Supplementary note: sequence variants of a nanobody against bacterial dihydrofolate reductase

The target is bacterial dihydrofolate reductase, and the binder is a nanobody, numbered here sequentially along its chain.

Target: MIISLIAAVGSNRVIGSNGDLPWHLPDDMKFFARTTRGHHVLMGRKNFESIPSKYRPLPGRPNIVVTRNTTFQASGALIESSIHDGIQKAKEGQETELFIIGGGEIYNQTIHLADKLYITHVDANPEGETHFPEFDPSKWRKTEIMHHPKDDVHNFSFTICVYDKI
Starting nanobody: QVQLVETGGGLVQPGGSLRLSCAASGFIFSEFNMGWARQVPGKGLEWVSYIGQRGSAVYQDSVKGRFTISRDNAKSTVYLQMNSLKPEDTAVYYCATYPGGVVRVPGVASWGQGTQVTVSS

Co-folded model of the target and the binder:
């Protein structure tokens, strides 16, 4: 099973500010949706709870929620007590590629397990306390998939890259 | 049925101020990001500012320090306080909403009808 991290990351490595995304990038959202469709997605409880109720769980893909809260319930989601158990649940489901979608603590604990990184590099320096972990680019083969300029509906330009572990 | 209604536009002199309001209904307001975009005469639609479900604000560079976006979840309303207005700010201002949170959600944006702001001597 391929373990992939997928994130949108500012120039300063910020991925969130006070529990919000610091940008609005519709074409990056389309890329995320297309790339993760039909695959298990793994996230922390706070990230799952941030999804609007009408889209929670994210449709068209199995949602795995990692939490130590034994009383947490989420209809239509798979609840696991650890990242390890979440990964095993995906393997039991015959998953070919698991997408880890955050948040910051989940990325920190999983990047050493990752076979692939799908990084949207956003040309922004927002204030924020939540960061994507540093990684050594020499240990990864980088492929640029697309560059999207700033336009009428995108407040920042961005570049989507795929990193394959060497 | 999502509804967004903008108010507070009008004619104002350069250096003046306006406060736009957008009343929202038909969705759980606290779960969505809100934003303002503008249609400048003879140009395309451009974003101005938006605010996350938890209040994090982002601004286009040309309005930073002059405009302030805010939201009142109890009233299901988003505001745009526009200070130090310039003729270049003349536009139809639209309120917009889209799915919020720190997870990218494949949702469709919804737009209001717009309110005219004219900055002229």
């Amino acid at each position: 099973m391929i373990i992939s991290l997928i994130a949108a990351v500012g120039s300063n490595r910020v991925i969130g500010s006070n529990g919000d995304l610091p940008w609005h990038l519709p074409d990056d959202m389309k890329f995320f949706a297309r790339t993760t469709r039909g695959h298990h997605v793994l996230m922390g409880r706070k990230n799952f709870e941030s999804i609007p109720s009408k889209y929670r769980p994210l449709p068209g893909r199995p949602n795995i929620v990692v939490t130590r809260n034994t009383t947490f319930q989420a209809s239509g989601a798979l609840i696991e007590s650890s990242i390890h158990d979440g990964i095993q649940k995906a393997k039991e489901g015959q998953e070919t590629e698991l997408f880890i979608i955050g948040g910051g603590e989940i990325y920190n604990q999983t990047i050493h397990l990752a076979d692939k990184l799908y990084i949207t590099h956003v040309d922004a320096n927002p204030e924020g306390e939540t960061h994507f972990p540093e990684f050594d680019p020499s240990k990864w083969r980088k492929t640029e998939i697309m560059h999207h300029p700033k336009d009428d509906v995108h407040n920042f330009s961005f570049t989507i890259c795929v990193y394959d572990k060497i | 049925q999502v509804q967004l209604v903008e108010t507070g536009g009008g004619l104002v002199q350069p250096g003046g101020s306006l406060r736009l309001s957008c009343a929202a209904s038909g969705f759980i307001f606290s779960e969505f990001n809100m934003g303002w975009a503008r249609q400048v005469p003879g140009k395309g639609l451009e974003w101005v500012s938006y605010i996350g479900q938890r209040g994090s604000a982002v601004y286009q560079d040309s309005v930073k320090g002059r405009f302030t976006i805010s939201r009142d979840n109890a009233k299901s309303t988003v505001y745009l306080q526009m200070n130090s207005l310039k003729p270049e700010d003349t536009a139809v201002y639209y309120c917009a909403t889209y799915p919020g949170g720190v997870v990218r959600v494949p949702g469709v944006a919804s737009w209001g009808q717009g309110t005219q702001v004219t900055v002229s001597s």

All structures and binding outcomes described below are computed by models; none has been measured in an experiment.

The first variant, Y50L + R104L, carries one mutation in CDR2 and one in CDR3. It is predicted to impair binding, so the starting nanobody remains the working design. Binder Y50 lies against target W23 and H24, and its side chain hydrogen-bonds to the backbone of P22 and W23; L50 keeps only the contact with W23. Binder R104 forms a salt bridge with target D28 and touches A7, M29 and F32, whereas L104 rests on F32, A33 and L58. Leucine has no charge to pair with D28, which may account for the loss, but the two mutations cannot be separated here.

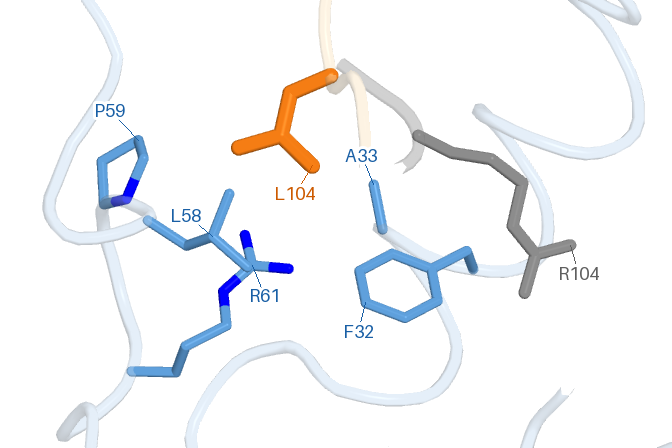
Close-up of R104L, with the earlier binder laid onto the new pose: old side chain gray, new one orange, and target residues F32, A33, L58, P59 and R61 blue. Throughout, dashed lines are the polar contacts of just the one model drawn; the text follows the consensus of the predictions, so the two can differ.

The next variant changes a CDR3 proline, P99I. Computed binding goes down, and the mutation is not kept. In the working design, P99 sits against target P52 and Y55; I99 keeps Y55 and loses P52. Nearby, binder R104 gains contacts with A8 and D28 and a hydrogen bond to T120, yet these do not rescue the prediction. A plausible reason is that isoleucine lacks the rigid ring with which proline restrains the loop.

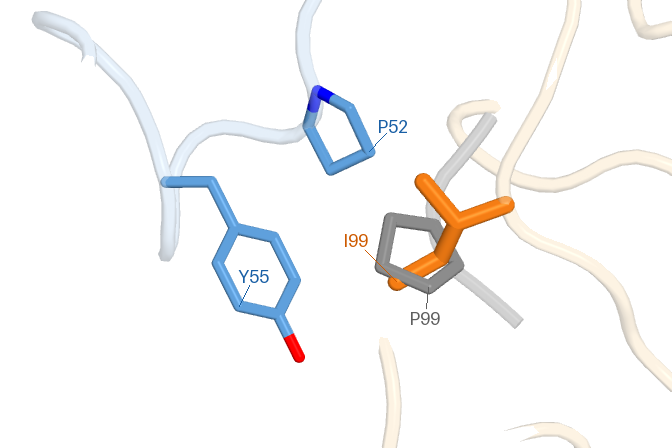
Close-up of P99I, with target residues P52 and Y55.

The variant S56R + G101A pairs a CDR2 mutation with one in CDR3. By the model it is less likely to bind than the working design, which stays unchanged. Binder S56 hydrogen-bonds to target D20 through both its backbone and its side chain. R56 still touches D20, and P22 as well, but both hydrogen bonds are gone. G101 has only marginal contacts, and A101 adds none. Binder V102 also loses D20 and N47, and V103 loses L58. The missing hydrogen bonds to D20 are a likely contributor, though G101A may share the blame.

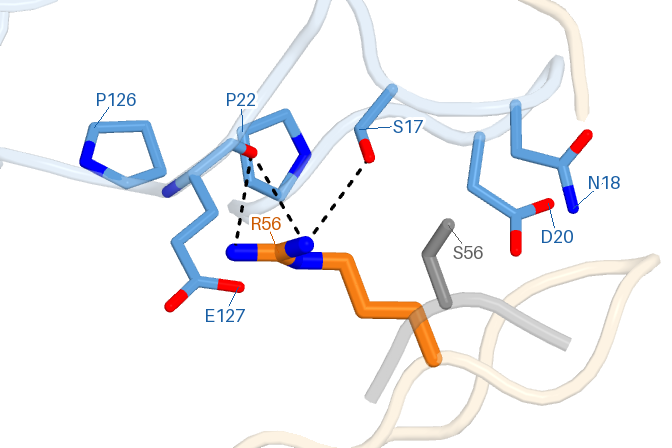
Close-up of S56R, with target residues S17, N18, D20, P22, P126 and E127.

F32Q replaces an aromatic side chain in CDR1 with a polar one. Predicted affinity is about the same, and the working design keeps F32. The phenylalanine lies against target P52 and Y55, while Q32 makes only slight contact with P52. Since so much contact disappears at so little cost, F32 probably contributes little to the predicted binding.

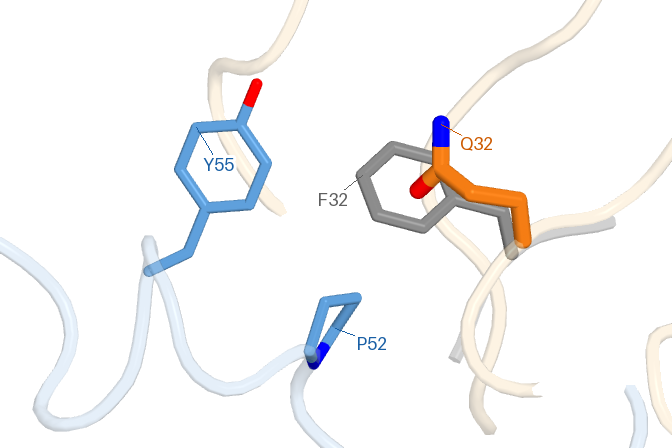
Close-up of F32Q, with target residues P52 and Y55.

In P106I, a CDR3 proline becomes a larger, greasy residue. Computed binding is essentially unchanged, and P106 stays. Proline touches target A33; isoleucine keeps that contact and adds M29 and K30, while binder W47 picks up V153. The extra contacts bring no predicted benefit, and the contact record does not say why.

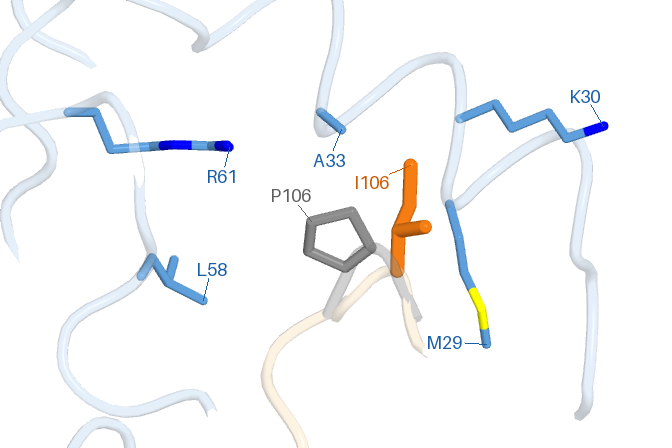
Close-up of P106I, with target residues M29, K30, A33, L58 and R61.

G107S adds a small polar side chain near the end of CDR3. The model sees no clear difference from the working design, so G107 is retained. Glycine only grazes target Y55, whereas S107 rests against it, and the side chain of binder Y50 gains a hydrogen bond to N155. Serine is small enough to fit here, it seems, but its added contact earns nothing in the prediction.

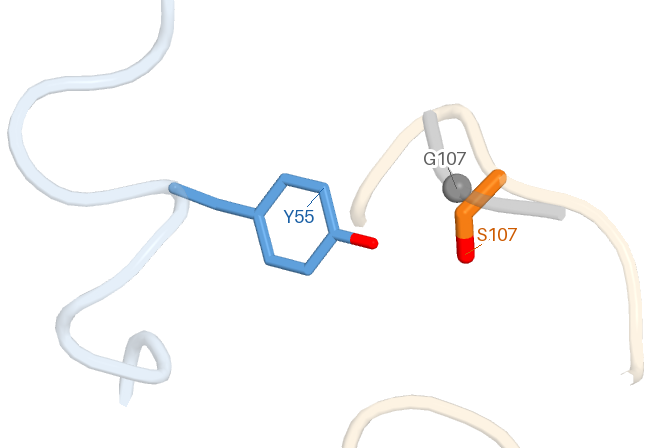
Close-up of G107S, with target residue Y55.

The variant R54D + V105S alters CDR2 and CDR3 together. It is predicted to destabilize the complex strongly, and neither mutation is carried forward. In the working design, binder R54 touches target G19 and its backbone hydrogen-bonds to D20, while V105 sits against Y55 and L58. The model does not place the mutated residues reliably, so their new contacts cannot be described. One likely problem is charge: D54 puts a negative side chain near the negative D20. How much V105S adds is unknown.

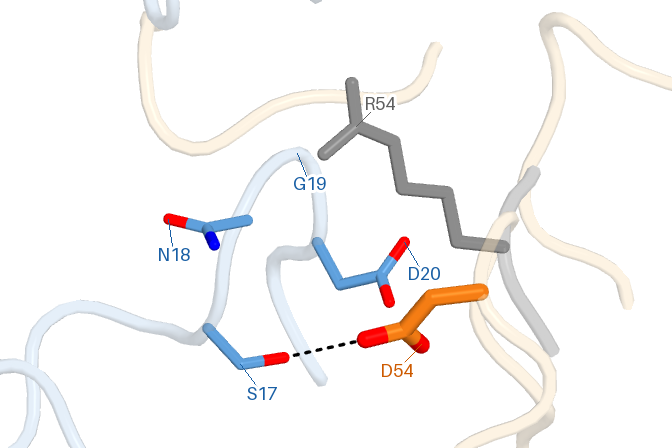
Close-up of R54D, with target residues S17, N18, G19 and D20.

Y50P returns to the CDR2 tyrosine. Predicted affinity stays about level with the working design, which keeps Y50. P50 gives up the contacts with target W23 and H24 and the side-chain hydrogen bonds to the backbone of P22 and W23, and touches only P22. Elsewhere, the side chain of binder Y98 gains a hydrogen bond to the backbone of P22, and V102 gains L21; W47 loses its backbone pairing with D152, and P106 loses A33. The new contacts may offset the lost ones, which would mean that the tyrosine's hydrogen bonds are not essential.

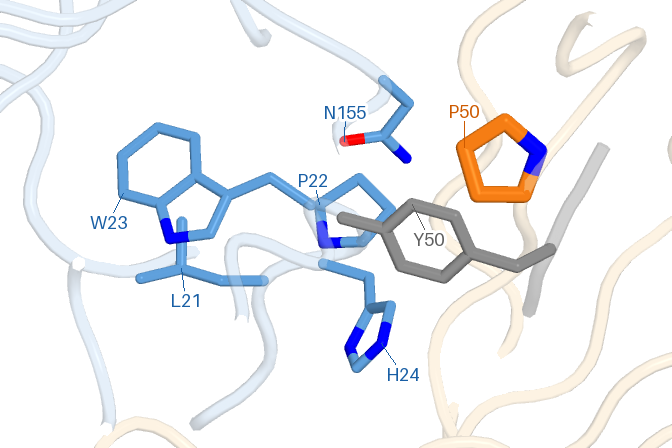
Close-up of Y50P, with target residues L21, P22, W23, H24 and N155.

Two neighboring CDR3 residues change in R104K + V105I. Despite the conservative chemistry, computed binding drops sharply, and the working design is left as it was. K104 keeps the salt bridge with target D28 and the contacts with A7 and F32, and gains A8 and a hydrogen bond to T120, but loses M29. I105 keeps L58 and exchanges Y55 for I51, while binder V103 loses L58. The listed contacts do not explain so large a fall. They do suggest that a positive charge facing D28 is not sufficient by itself.

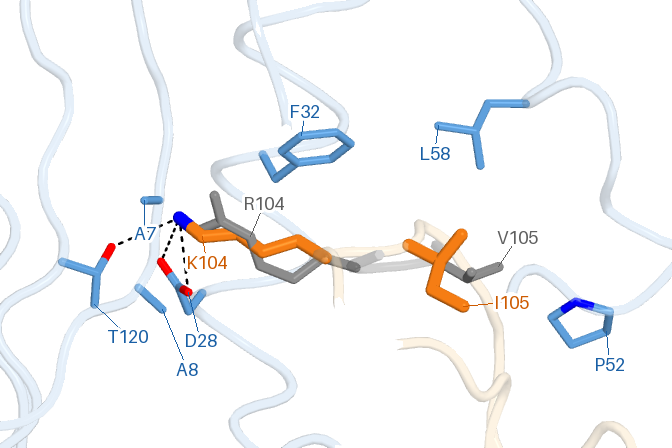
Close-up of R104K and V105I, with target residues A7, A8, D28, F32, P52, L58 and T120.

Y50L is now tried alone. It is predicted to improve binding and is carried forward, so the working design has L50. This happens even though the leucine touches only target P22, without the tyrosine's hydrogen bonds or its contacts with W23 and H24. Binder V102 also loses N47 and its backbone hydrogen bond to S50, and V103 loses L58. The contacts therefore do not account for the gain. The result does make R104L the likelier source of harm in the earlier pair with Y50L.

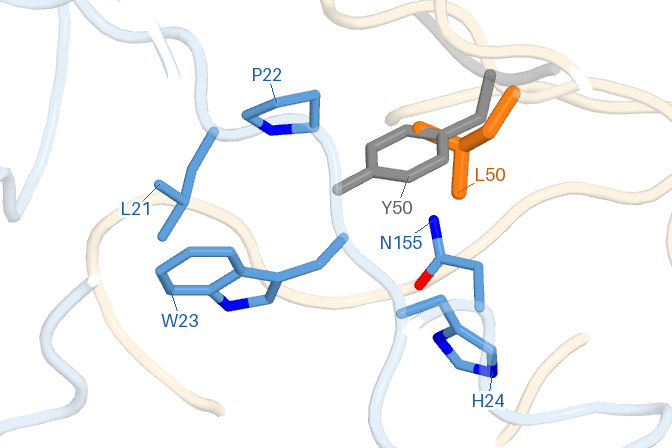
Close-up of Y50L, with target residues L21, P22, W23, H24 and N155.

L50M + G100D builds on that leucine and adds a charged residue in CDR3. The pair is predicted to stabilize the complex, and both mutations enter the working design. M50 reaches target W23, H24 and N155, where L50 touched only P22. G100 merely brushed M29; D100 contacts W23, H24 and M29, and its side chain hydrogen-bonds to H24 and to the backbone of L25. Binder P99 moves from Y55 to M29. The new polar contacts of D100 are a reasonable explanation, but the share owed to each mutation is unresolved.

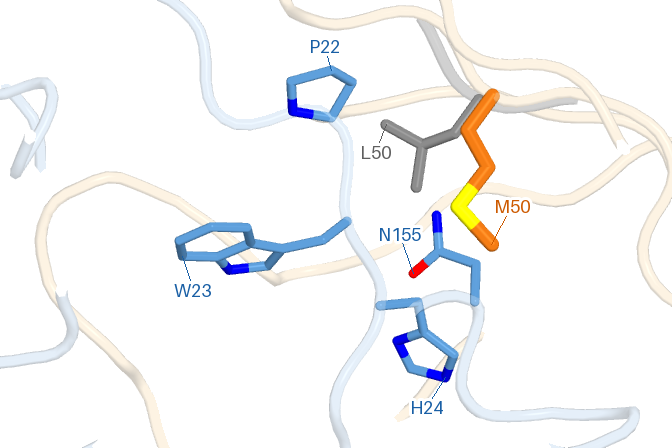
Close-up of L50M, with target residues P22, W23, H24 and N155.

M50H + A109K places two polar side chains near target H24. Binding is predicted to be far weaker, and M50 and A109 are kept. H50 retains H24 and hydrogen-bonds to N155, but loses W23; K109 gains a hydrogen bond to H24. Meanwhile the side chain of binder N33 loses its hydrogen bond to the backbone of L21, S56 loses P22, and P99 swaps M29 for Y55. The added hydrogen bonds perhaps fail to repay these losses, and the mutations cannot be judged separately.

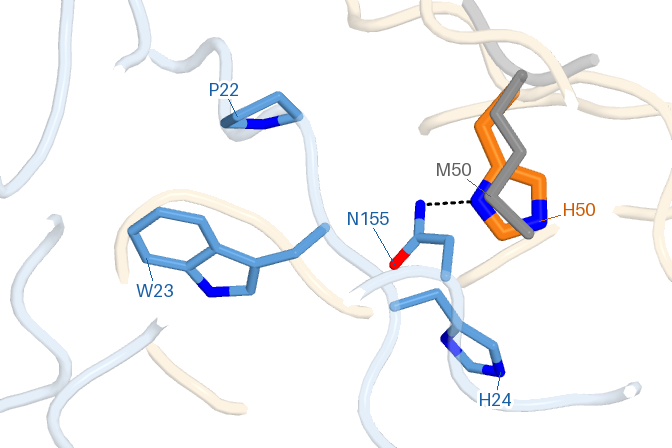
Close-up of M50H, with target residues P22, W23, H24 and N155.

G55A + V58I makes two small enlargements in CDR2. The model finds binding much as before, and neither mutation is adopted. A55 preserves the backbone hydrogen bond to target D20, and I58 the contacts with P22 and F156; binder R104 gains A7. With the local contacts intact, a flat result is unsurprising.

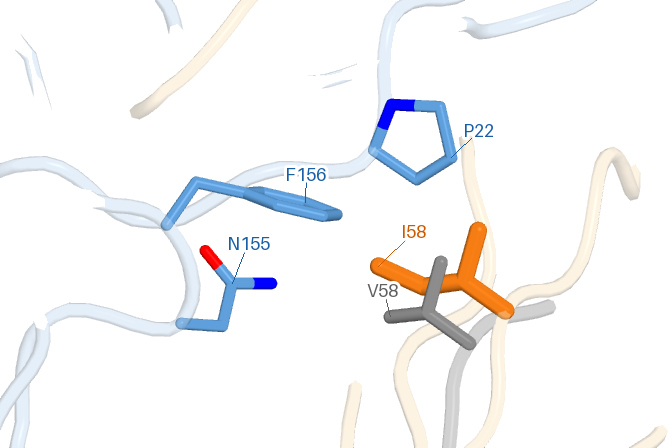
Close-up of V58I, with target residues P22, N155 and F156.

R54N shortens the CDR2 arginine and removes its charge. Predicted affinity decreases, and R54 stays. In the present working design, the side chain of R54 hydrogen-bonds to the backbone of target N18, its backbone hydrogen-bonds to D20, and it touches both residues. N54 keeps both hydrogen bonds and the contact with D20 but no longer packs against N18, and binder R104 loses M29. The loss of a positive charge beside D20 may matter here.

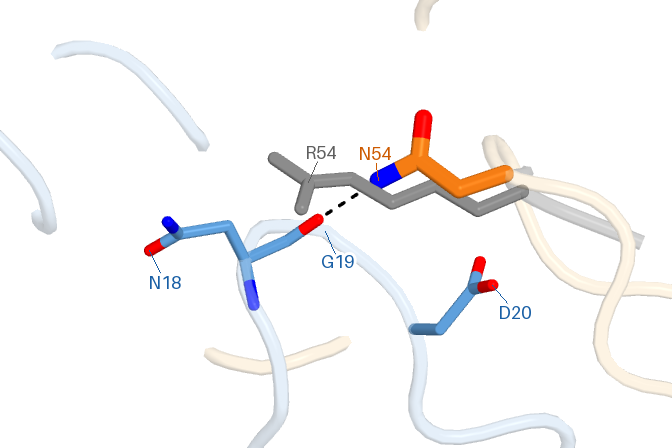
Close-up of R54N, with target residues N18, G19 and D20.

G107L puts a bulky side chain where serine was tried before. It is predicted to impair binding severely, and the glycine remains. L107 rests on target Y55, but binder M50 loses N155, and P106 trades P59 for A33. Leucine is probably too large for this spot; the smaller serine was tolerated, though in an earlier working design.

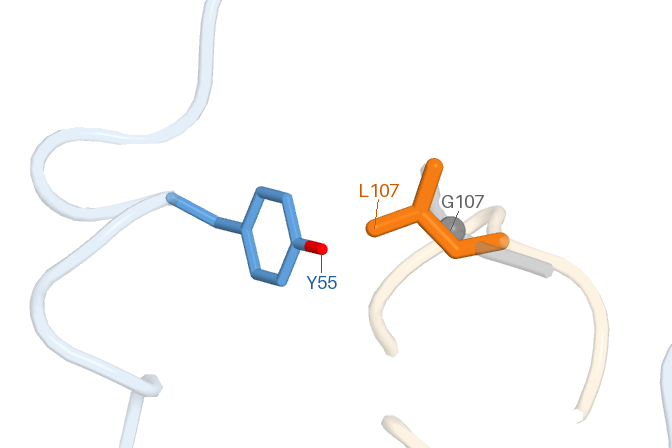
Close-up of G107L, with target residue Y55.

P99V revisits the CDR3 proline, now beside D100. Computed binding falls steeply, and P99 is kept. Proline packs against target M29, while valine makes only slight contact with H24, M29 and Y55. Binder D100 loses W23 and its hydrogen bond to H24 and comes close to the like-charged D20, and M50 loses N155. As with isoleucine, the absence of proline's rigid ring is a plausible cause.

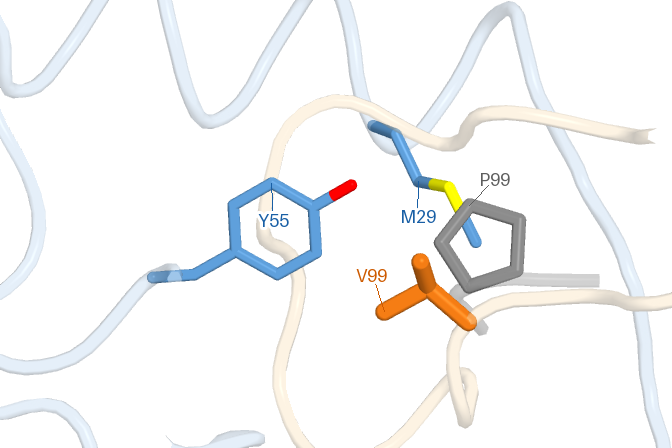
Close-up of P99V, with target residues M29 and Y55.

The best design overall is therefore the starting nanobody with Y50M + G100D. It is predicted to bind better than the start, and the model is moderately confident of its interface.

Best design: QVQLVETGGGLVQPGGSLRLSCAASGFIFSEFNMGWARQVPGKGLEWVSMIGQRGSAVYQDSVKGRFTISRDNAKSTVYLQMNSLKPEDTAVYYCATYPDGVVRVPGVASWGQGTQVTVSS

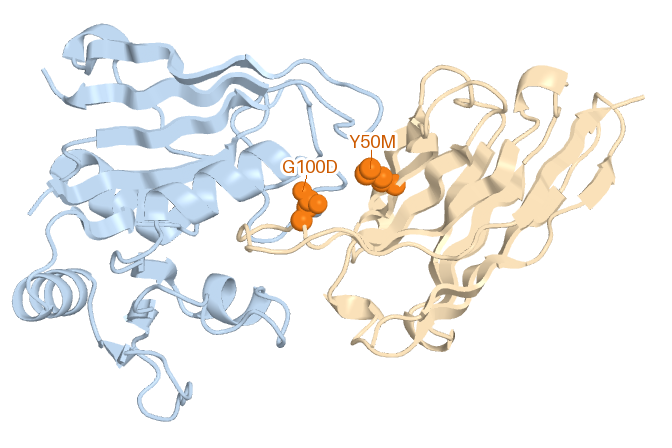
The whole final complex, with the target pale blue, the binder pale orange, and the side chains that differ from the start shown as orange spheres.

Taken together, the predictions favor a binder that holds the target's loop from N18 to L25 with CDR2 and CDR3, and reaches D28 and its neighbors with CDR3. At position 50, they favor a flexible, nonpolar side chain: leucine helps by itself, methionine does well alongside D100, proline is neutral, and histidine fares badly, though only together with A109K. At position 100, an aspartate facing H24 looks favorable, with the caution that it was tested only with L50M.

Position 54 calls for arginine, since asparagine is worse and aspartate, paired with V105S, much worse beside D20. Serine at 56 suits D20 through hydrogen bonds, though its replacement was tested only in a pair. Position 99 calls for proline; both branched replacements lower predicted binding. Arginine at 104, facing D28, is best left alone, as is the nonpolar V105, but every variant there carried a second mutation.

Position 107 should stay small. Positions 32 and 106 tolerate change without reward, as does the pair of small enlargements at 55 and 58. What to avoid, by these predictions, is negative charge near D20, bulk at 107, and loss of the proline at 99. More contacts alone are a poor guide: several variants gain them without any predicted improvement.